# Side-chain swaps in a minibinder against a DUF1491 family protein

The target is a DUF1491 family protein from Cohaesibacter.

Target sequence: MRLTSDLWVSAYLRRRNSAGKPSVLVRRGAKEAGAIFVRVDRLDGTHDLYEPASQLSYSEDNSRQGDRLFRRCLEAVSTFDIMDRLEKEAKFDSDFWVVETECADAGHDLMLADD

Starting binder sequence: PISVEEAKRQMADRIEKLARALLNDKEADLIMKYVKSRIDMADSLRDDDDARFALRAGEKDARSMIAELKRAQ

Structure prediction before any mutation:
């Protein structure tokens, strides 16, 4: 069973903040099915952006377990590069969520599609 | 701690003064549009400490954007 987008976001933010990794909601999307984008503050002046992985990336087990898989679409970029990517997304689908979390190391707690 | 309403006003004032001092009006307007979107998001939060933290995160981003635009001049 897959969490709705608002519950996934709430749970992620709670988990990250409870672990001492400051995290905020940047943009609110559609409650049930809005796509979820995660920007990771690398704490060196740059950010990573994670987007939902393609449905073709899911295994039968991931789908059955309701996993949300992500892929990194931008690495070590400025806030402007993030804005440009998200503005492109908004032209065709404006119902997406954006959350931000801090990660000085690679511990962002996202399940990735790429092996 | 200052109220969320006062925090919003102070953040907007600080960023606008900085943006208008360093950037042309088109660029400063872009920055202020971003700031207002972050303020609106902070307004949607029920917990005042969460709202204050969201405002600080938005201000950090806005300052980084200003610095980057200035560097590109």
């Amino acid at each position: 069973m897959r969490l709705t987008s608002d519950l996934w976001v709430s749970a992620y933010l709670r988990r990250r903040n409870s672990a001492g990794k400051p995290s905020v909601l940047v943009r609110r999307g559609a409650k049930e099915a809005g796509a979820i984008f995660v920007r990771v503050d690398r704490l060196d002046g740059t950010h990573d952006l994670y987007e939902p992985a393609s449905q073709l990336s899911y295994s039968e087990d991931n789908s059955r377990q309701g996993d949300r898989l992500f892929r990194r679409c931008l690495e070590a970029v400025s806030t402007f590069d993030i804005m440009d990517r998200l503005e492109k997304e908004a032209k065709f689908d404006s119902d997406f969520w954006v959350v931000e979390t801090e990660c000085a190391d690679a511990g962002h707690d996202l399940m990735l599609a790429d092996d | 701690p200052i109220s969320v309403e006062e925090a919003k006003r102070q953040m907007a004032d600080r960023i606008e003064k900085l943006a208008r001092a360093l950037l042309n009006d088109k660029e400063a307007d872009l920055i202020m549009k971003y700031v207002k979107s972050r303020i609106d998001m902070a307004d949607s939060l029920r917990d005042d400490d969460d709202a204050r933290f969201a405002l600080r995160a938005g201000e950090k981003d806005a300052r980084s954007m200003i610095a980057e635009l200035k560097r590109a001049q």

All structures and binding effects described here are predicted by computation, and none has been measured.

## Helices 2 and 3 against the target's strands

What does R38E/D61S do to the starting binder?

Prediction: This mutant scores far below the start. Binder Arg38, on helix 2, lies against target Val26, close to the like charge of target Arg39, while binder Asp61, on helix 3, forms a salt bridge with that arginine. Glutamate would remove the like-charge pairing, but serine cannot keep the bridge. The mutant has no reliable placement on the target, and the two effects cannot be separated.

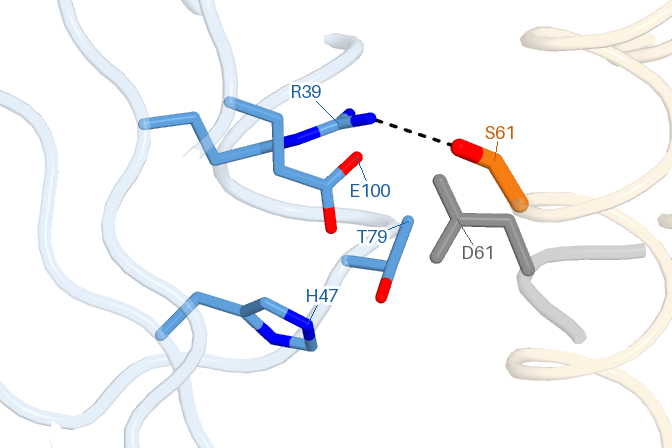
D61S with target Arg39, His47, Thr79 and Glu100, showing the old side chain in gray, the new one in orange and the target's residues in blue. The close-ups each come from a single predicted structure, whose polar contacts are dashed; the discussion ignores those that don't recur across predictions.

How does A54H/D61Y compare with the start?

Prediction: It is strongly disfavored by the calculation. Binder Ala54, on helix 3, only grazes target Val24. Both swaps introduce rings, and tyrosine removes the charge that pairs with target Arg39. Crowding or the lost charge could be responsible, but the modelled complex is too uncertain to tell.

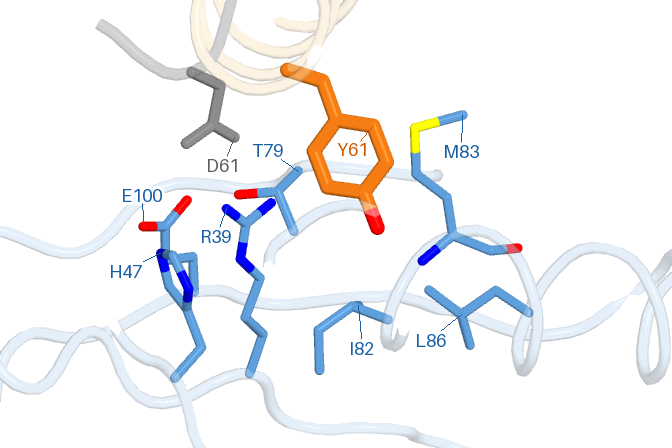
D61Y among target residues including Arg39, His47, Thr79 and Met83.

What happens with F53Q, on helix 3?

Prediction: Predicted affinity increases greatly, and this mutant becomes the running best. Binder Phe53 rests on target Pro22 and Val24. Glutamine keeps both contacts and adds hydrogen bonds to target Asn17 and the backbone of Ser23, suggesting that an amide suits this partly polar patch. Elsewhere, binder Tyr34 gains contact with target Met83, while binder Met41 leaves target Arg28.

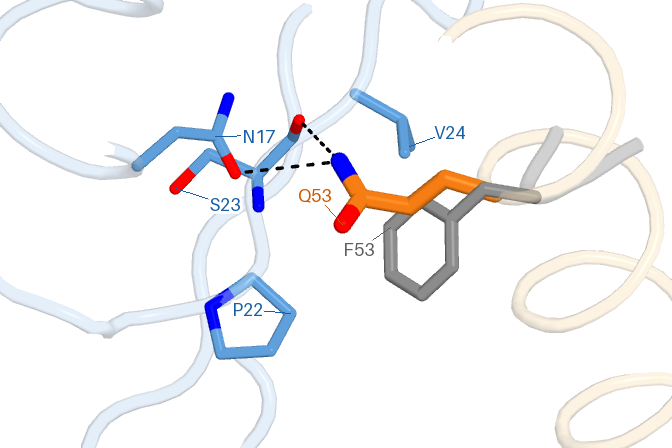
F53Q beside target Asn17, Pro22, Ser23 and Val24.

With F53Q carried forward, what is the effect of D61I?

Prediction: The predicted effect is large and negative. In the running best, binder Asp61 pairs with target Arg39 and hydrogen-bonds to target Thr79. Isoleucine can do neither, and no dependable bound arrangement emerges. This single swap points to the aspartate's polar contacts as an anchor of the interface.

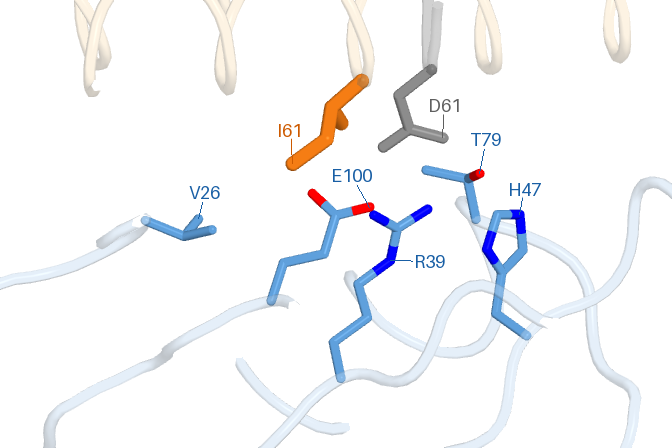
D61I with target Val26, Arg39, His47, Thr79 and Glu100.

How does the binder fare with two asparagines, R38N/E68N?

Prediction: It is predicted to bind much more weakly. In the running best, binder Arg38 touches target Val26 and forms a salt bridge with target Glu100, while binder Glu68, on helix 3, leans on target Phe80. Shorter, neutral side chains could forfeit these contacts, but without a trustworthy model neither swap can be singled out.

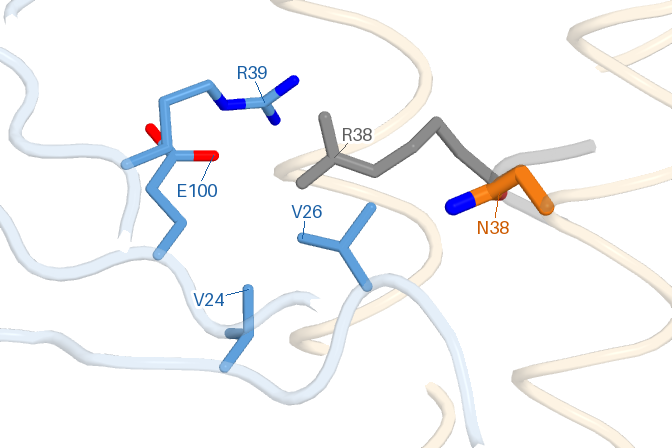
R38N with target Val24, Val26, Arg39 and Glu100.

What about D61E, which keeps the charge and lengthens the side chain?

Prediction: The mutant scores far below the running best. Binder Glu61 retains the bridge to target Arg39 and the hydrogen bond to Thr79, and adds one to His47. However, it also approaches the negative charges of target Asp41 and Glu100, and binder Ser44 loses its hydrogen bond to target Arg28. The extra reach probably brings repulsion, so length appears to matter as well as charge.

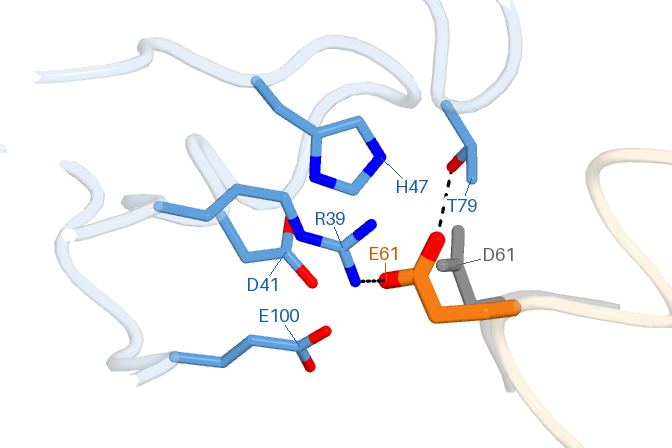
D61E among target Arg39, Asp41, His47, Thr79 and Glu100.

What does R38N do on its own?

Prediction: Predicted affinity decreases sharply. The arginine's contacts with target Val26 and Glu100 disappear, and asparagine finds no lasting partner. The binder shifts, gaining a salt bridge from its Lys33 to target Glu87 but losing hydrogen bonds to target Arg28 and Asn17, among other changes. Arginine's reach and pairing with Glu100 seem to outweigh any cost of sitting near target Arg39.

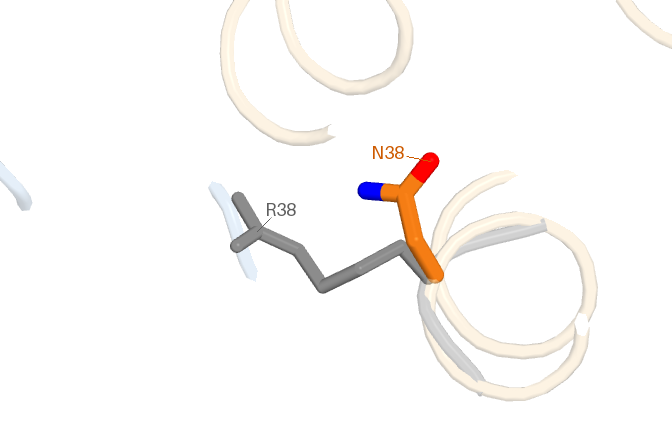
R38N, with the old binder superimposed on the new pose.

How does A54M, on helix 3, affect the design?

Prediction: It scores about level with the running best and is not kept. Alanine scarcely reaches target Val24, whereas methionine settles against target Val26. Binder Lys33 gains contacts with target Met83 and Glu87, but binder Met41 leaves target Leu25 and binder Gln53 loses its bond to target Asn17. The gains and losses may cancel.

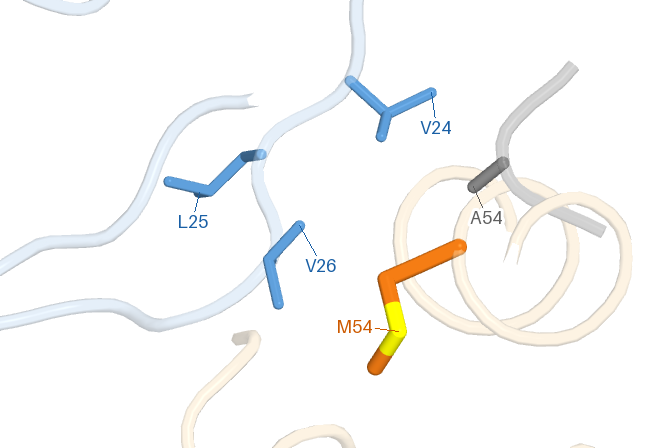
A54M beside target Val24, Leu25 and Val26.

## Around the target helix bearing Phe80 and Met83

What follows from placing a ring on helix 2 with L30F?

Prediction: The swap is disfavored by the calculation. Binder Leu30 only brushes target Phe80, while phenylalanine lies against both Phe80 and Met83. The contacts do not explain the decline, and they show that added hydrophobic contact need not raise predicted affinity.

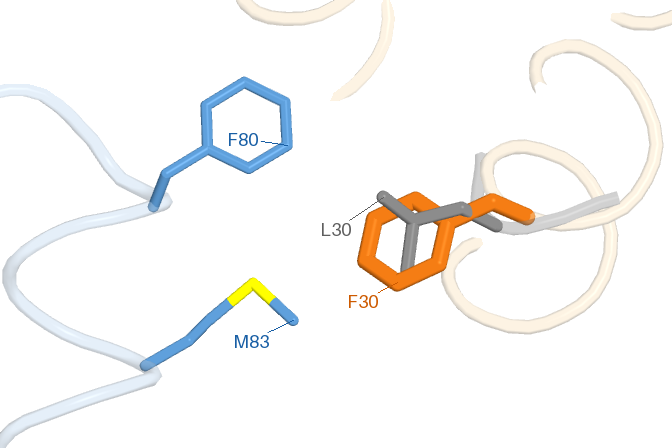
L30F next to target Phe80 and Met83.

And a ring on helix 3, with M65Y?

Prediction: Predicted affinity is essentially unchanged, so the running best stands. Tyrosine covers target Thr79 and Phe80, as binder Met65 does. The binder repositions, with its Leu45 replacing its Met41 against target Leu25, but the larger side chain brings no evident benefit.

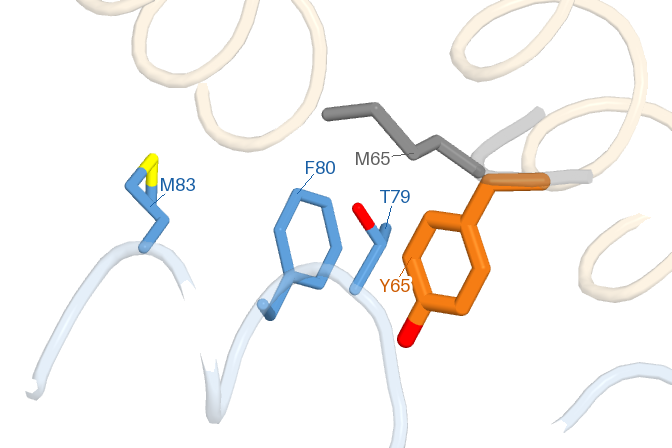
M65Y with target Thr79, Phe80 and Met83.

What is the result of Y34Q/L45K?

Prediction: The mutant scores far below the running best. Binder Tyr34, on helix 2, sits against target Thr79 and Met83, and binder Leu45, in the following loop, lightly touches target Arg28. Glutamine removes a broad ring, and lysine puts a positive charge near that arginine. Either could hurt, and the calculation yields no credible complex to distinguish them.

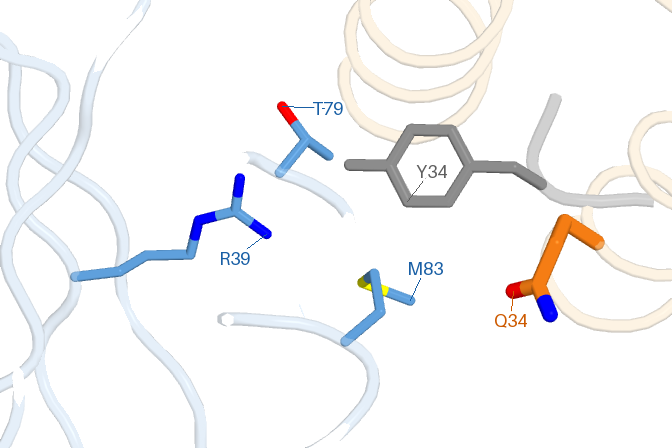
Y34Q with target Arg39, Thr79 and Met83.

How does the single swap Y34E fare?

Prediction: It is predicted to bind far more weakly. Where tyrosine covers target Thr79 and Met83, glutamate keeps only a glancing contact with Met83. Binder Arg38 also loses its bridge to target Glu100. A carboxylate is probably a poor substitute for an aromatic ring against the nonpolar methionine.

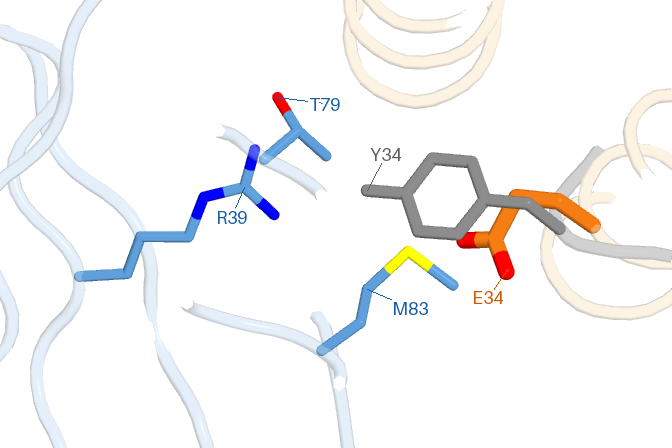
Y34E with target Arg39, Thr79 and Met83.

What does an amide do on helix 3, in M65Q?

Prediction: The predicted effect is positive, and M65Q joins F53Q in the running best. Methionine contacts target Thr79 and Phe80, while glutamine here keeps only Thr79. The binder moves so that its Ile31 and Tyr34 meet Phe80, and its Ser44 switches its hydrogen bond to the backbone of target Arg28. Contacts with target Leu25 and Asn17 are lost. The benefit may come from helix 2 settling onto Phe80, a gain not seen with M65Y.

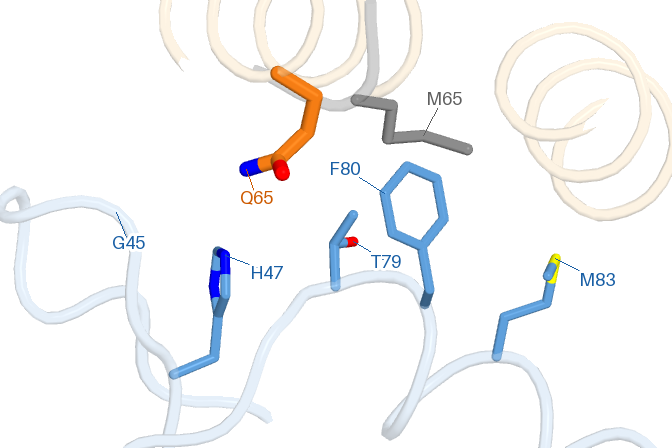
M65Q among target Gly45, His47, Thr79, Phe80 and Met83.

## Helix 2, between the target's helix and its Arg28 loop

On this new background, what does L30Q/R38I do?

Prediction: Predicted affinity decreases steeply. Binder Leu30 now rests on target Phe80, and binder Arg38 still reaches target Val26 and Glu100. The swaps make the first position polar and strip the charge from the second, and the mutant cannot be placed with confidence. The result fits the need for arginine suggested by R38N, although L30Q may contribute.

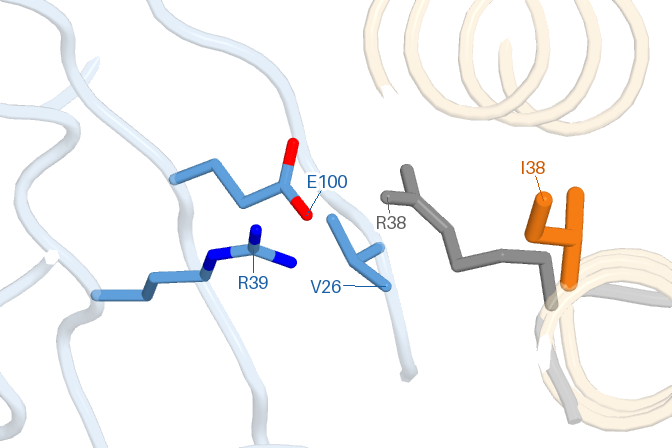
R38I, with the mutant superimposed on the earlier design's pose, beside target Val26, Arg39 and Glu100.

What happens with S44D, at the end of helix 2?

Prediction: This mutant scores below the running best. Binder Ser44 nestles against target Arg28 and hydrogen-bonds to its backbone. Aspartate hardly touches that arginine and forms no salt bridge, despite the opposite charge. Binder Tyr34 also leaves target Phe80, and binder Leu45 leaves target Val26. A hydroxyl that can bond to the backbone appears more useful here than a charge.

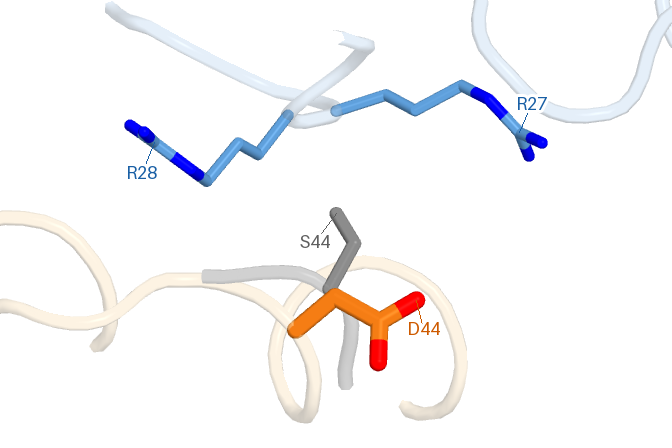
S44D beside target Arg27 and Arg28.

What is the effect of adding a methyl group with S37T?

Prediction: The predicted effect is negative. Binder Ser37, midway along helix 2, sits against target Met83, whereas threonine only skims Met83 and Glu87. Binder Tyr34 loses a hydrogen bond to target Arg39, though binder Asp61 gains contact with target Thr79. Branching close to the backbone may disturb the fit without adding useful reach.

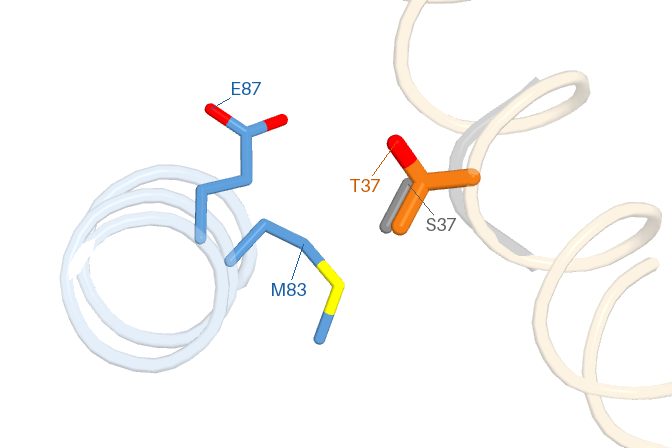
S37T with target Met83 and Glu87.

How does S37F/S44T compare with the running best?

Prediction: It is predicted to bind more tightly, and both swaps are carried forward. Binder Phe37 extends beyond serine's contact with target Met83 to reach Leu86 and Glu87. Binder Thr44 keeps the backbone bond to target Arg28 and adds contact with Arg27. Elsewhere, binder Tyr34 gains a hydrogen bond to target Thr79 and binder Met41 meets target Val98, while binder Ala54 replaces Arg38 against target Val26 and binder Leu69 leaves target Phe80. Both swaps plausibly improve the fit, but neither is tested alone.

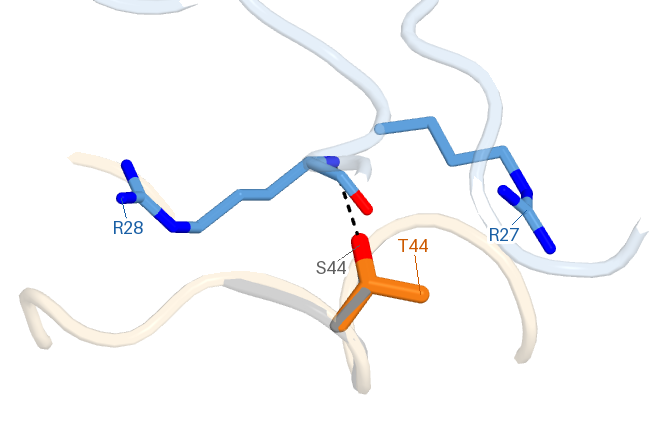
S44T beside target Arg27 and Arg28.

What comes of F37L/A54F?

Prediction: The pair is heavily disfavored by the calculation, and the running best stays. Binder Phe37 spans target Met83, Leu86 and Glu87, and binder Ala54 already touches target Val26. Leucine may cover less of the helix, and a rigid ring at position 54 may crowd a site that earlier accepts flexible methionine. With no reliable bound model, both explanations remain tentative.

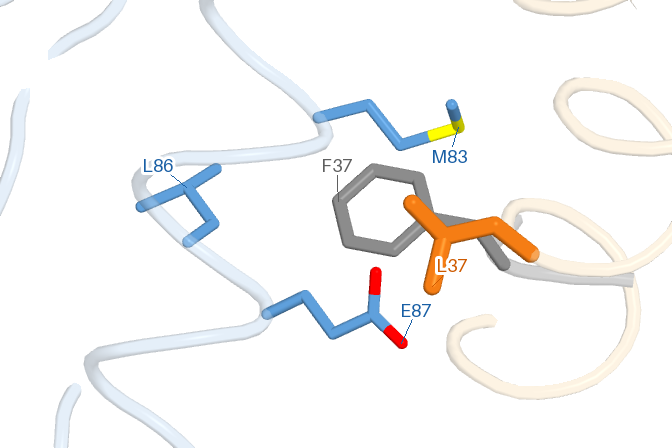
F37L with target Met83, Leu86 and Glu87.

## The interface as a whole

The best design overall carries S37F/S44T/F53Q/M65Q. It scores far above the start, and its interface is modelled with confidence.

Final binder sequence: PISVEEAKRQMADRIEKLARALLNDKEADLIMKYVKFRIDMADTLRDDDDARQALRAGEKDARSQIAELKRAQ

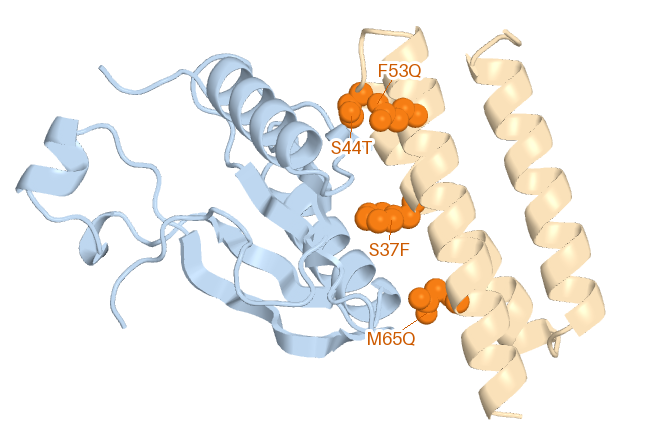
The whole final complex, with the target in pale blue, the binder in pale orange and the side chains that differ from the start as orange spheres.

What does this target want from a binder?

The predictions favor two charged anchors: binder Asp61, paired with target Arg39 and hydrogen-bonded to Thr79, and binder Arg38, paired with target Glu100. Against the target helix they favor an aromatic binder Tyr34, covering target Thr79, Phe80 and Met83. Leucine is preferred to phenylalanine at binder position 30. Binder Phe37 and Thr44 are favored as a pair, with the ring on the target helix and the small hydroxyl-bearing residue at target Arg28. Binder Met41, Leu45 and Ala54 supply nonpolar contact around target Val26.

Glutamine is favored at binder positions 53 and 65. The swap at 53 brings the largest predicted gain, although the final model retains only its contact with target Val24, so its initial hydrogen bonds may not be the whole reason.

The predictions argue against lengthening or neutralizing binder Asp61, replacing Arg38 merely because a like charge is nearby, putting acids at binder positions 34 or 44, and using threonine at 37. Extra bulk alone at binder positions 30, 54 or 65 brings no predicted gain.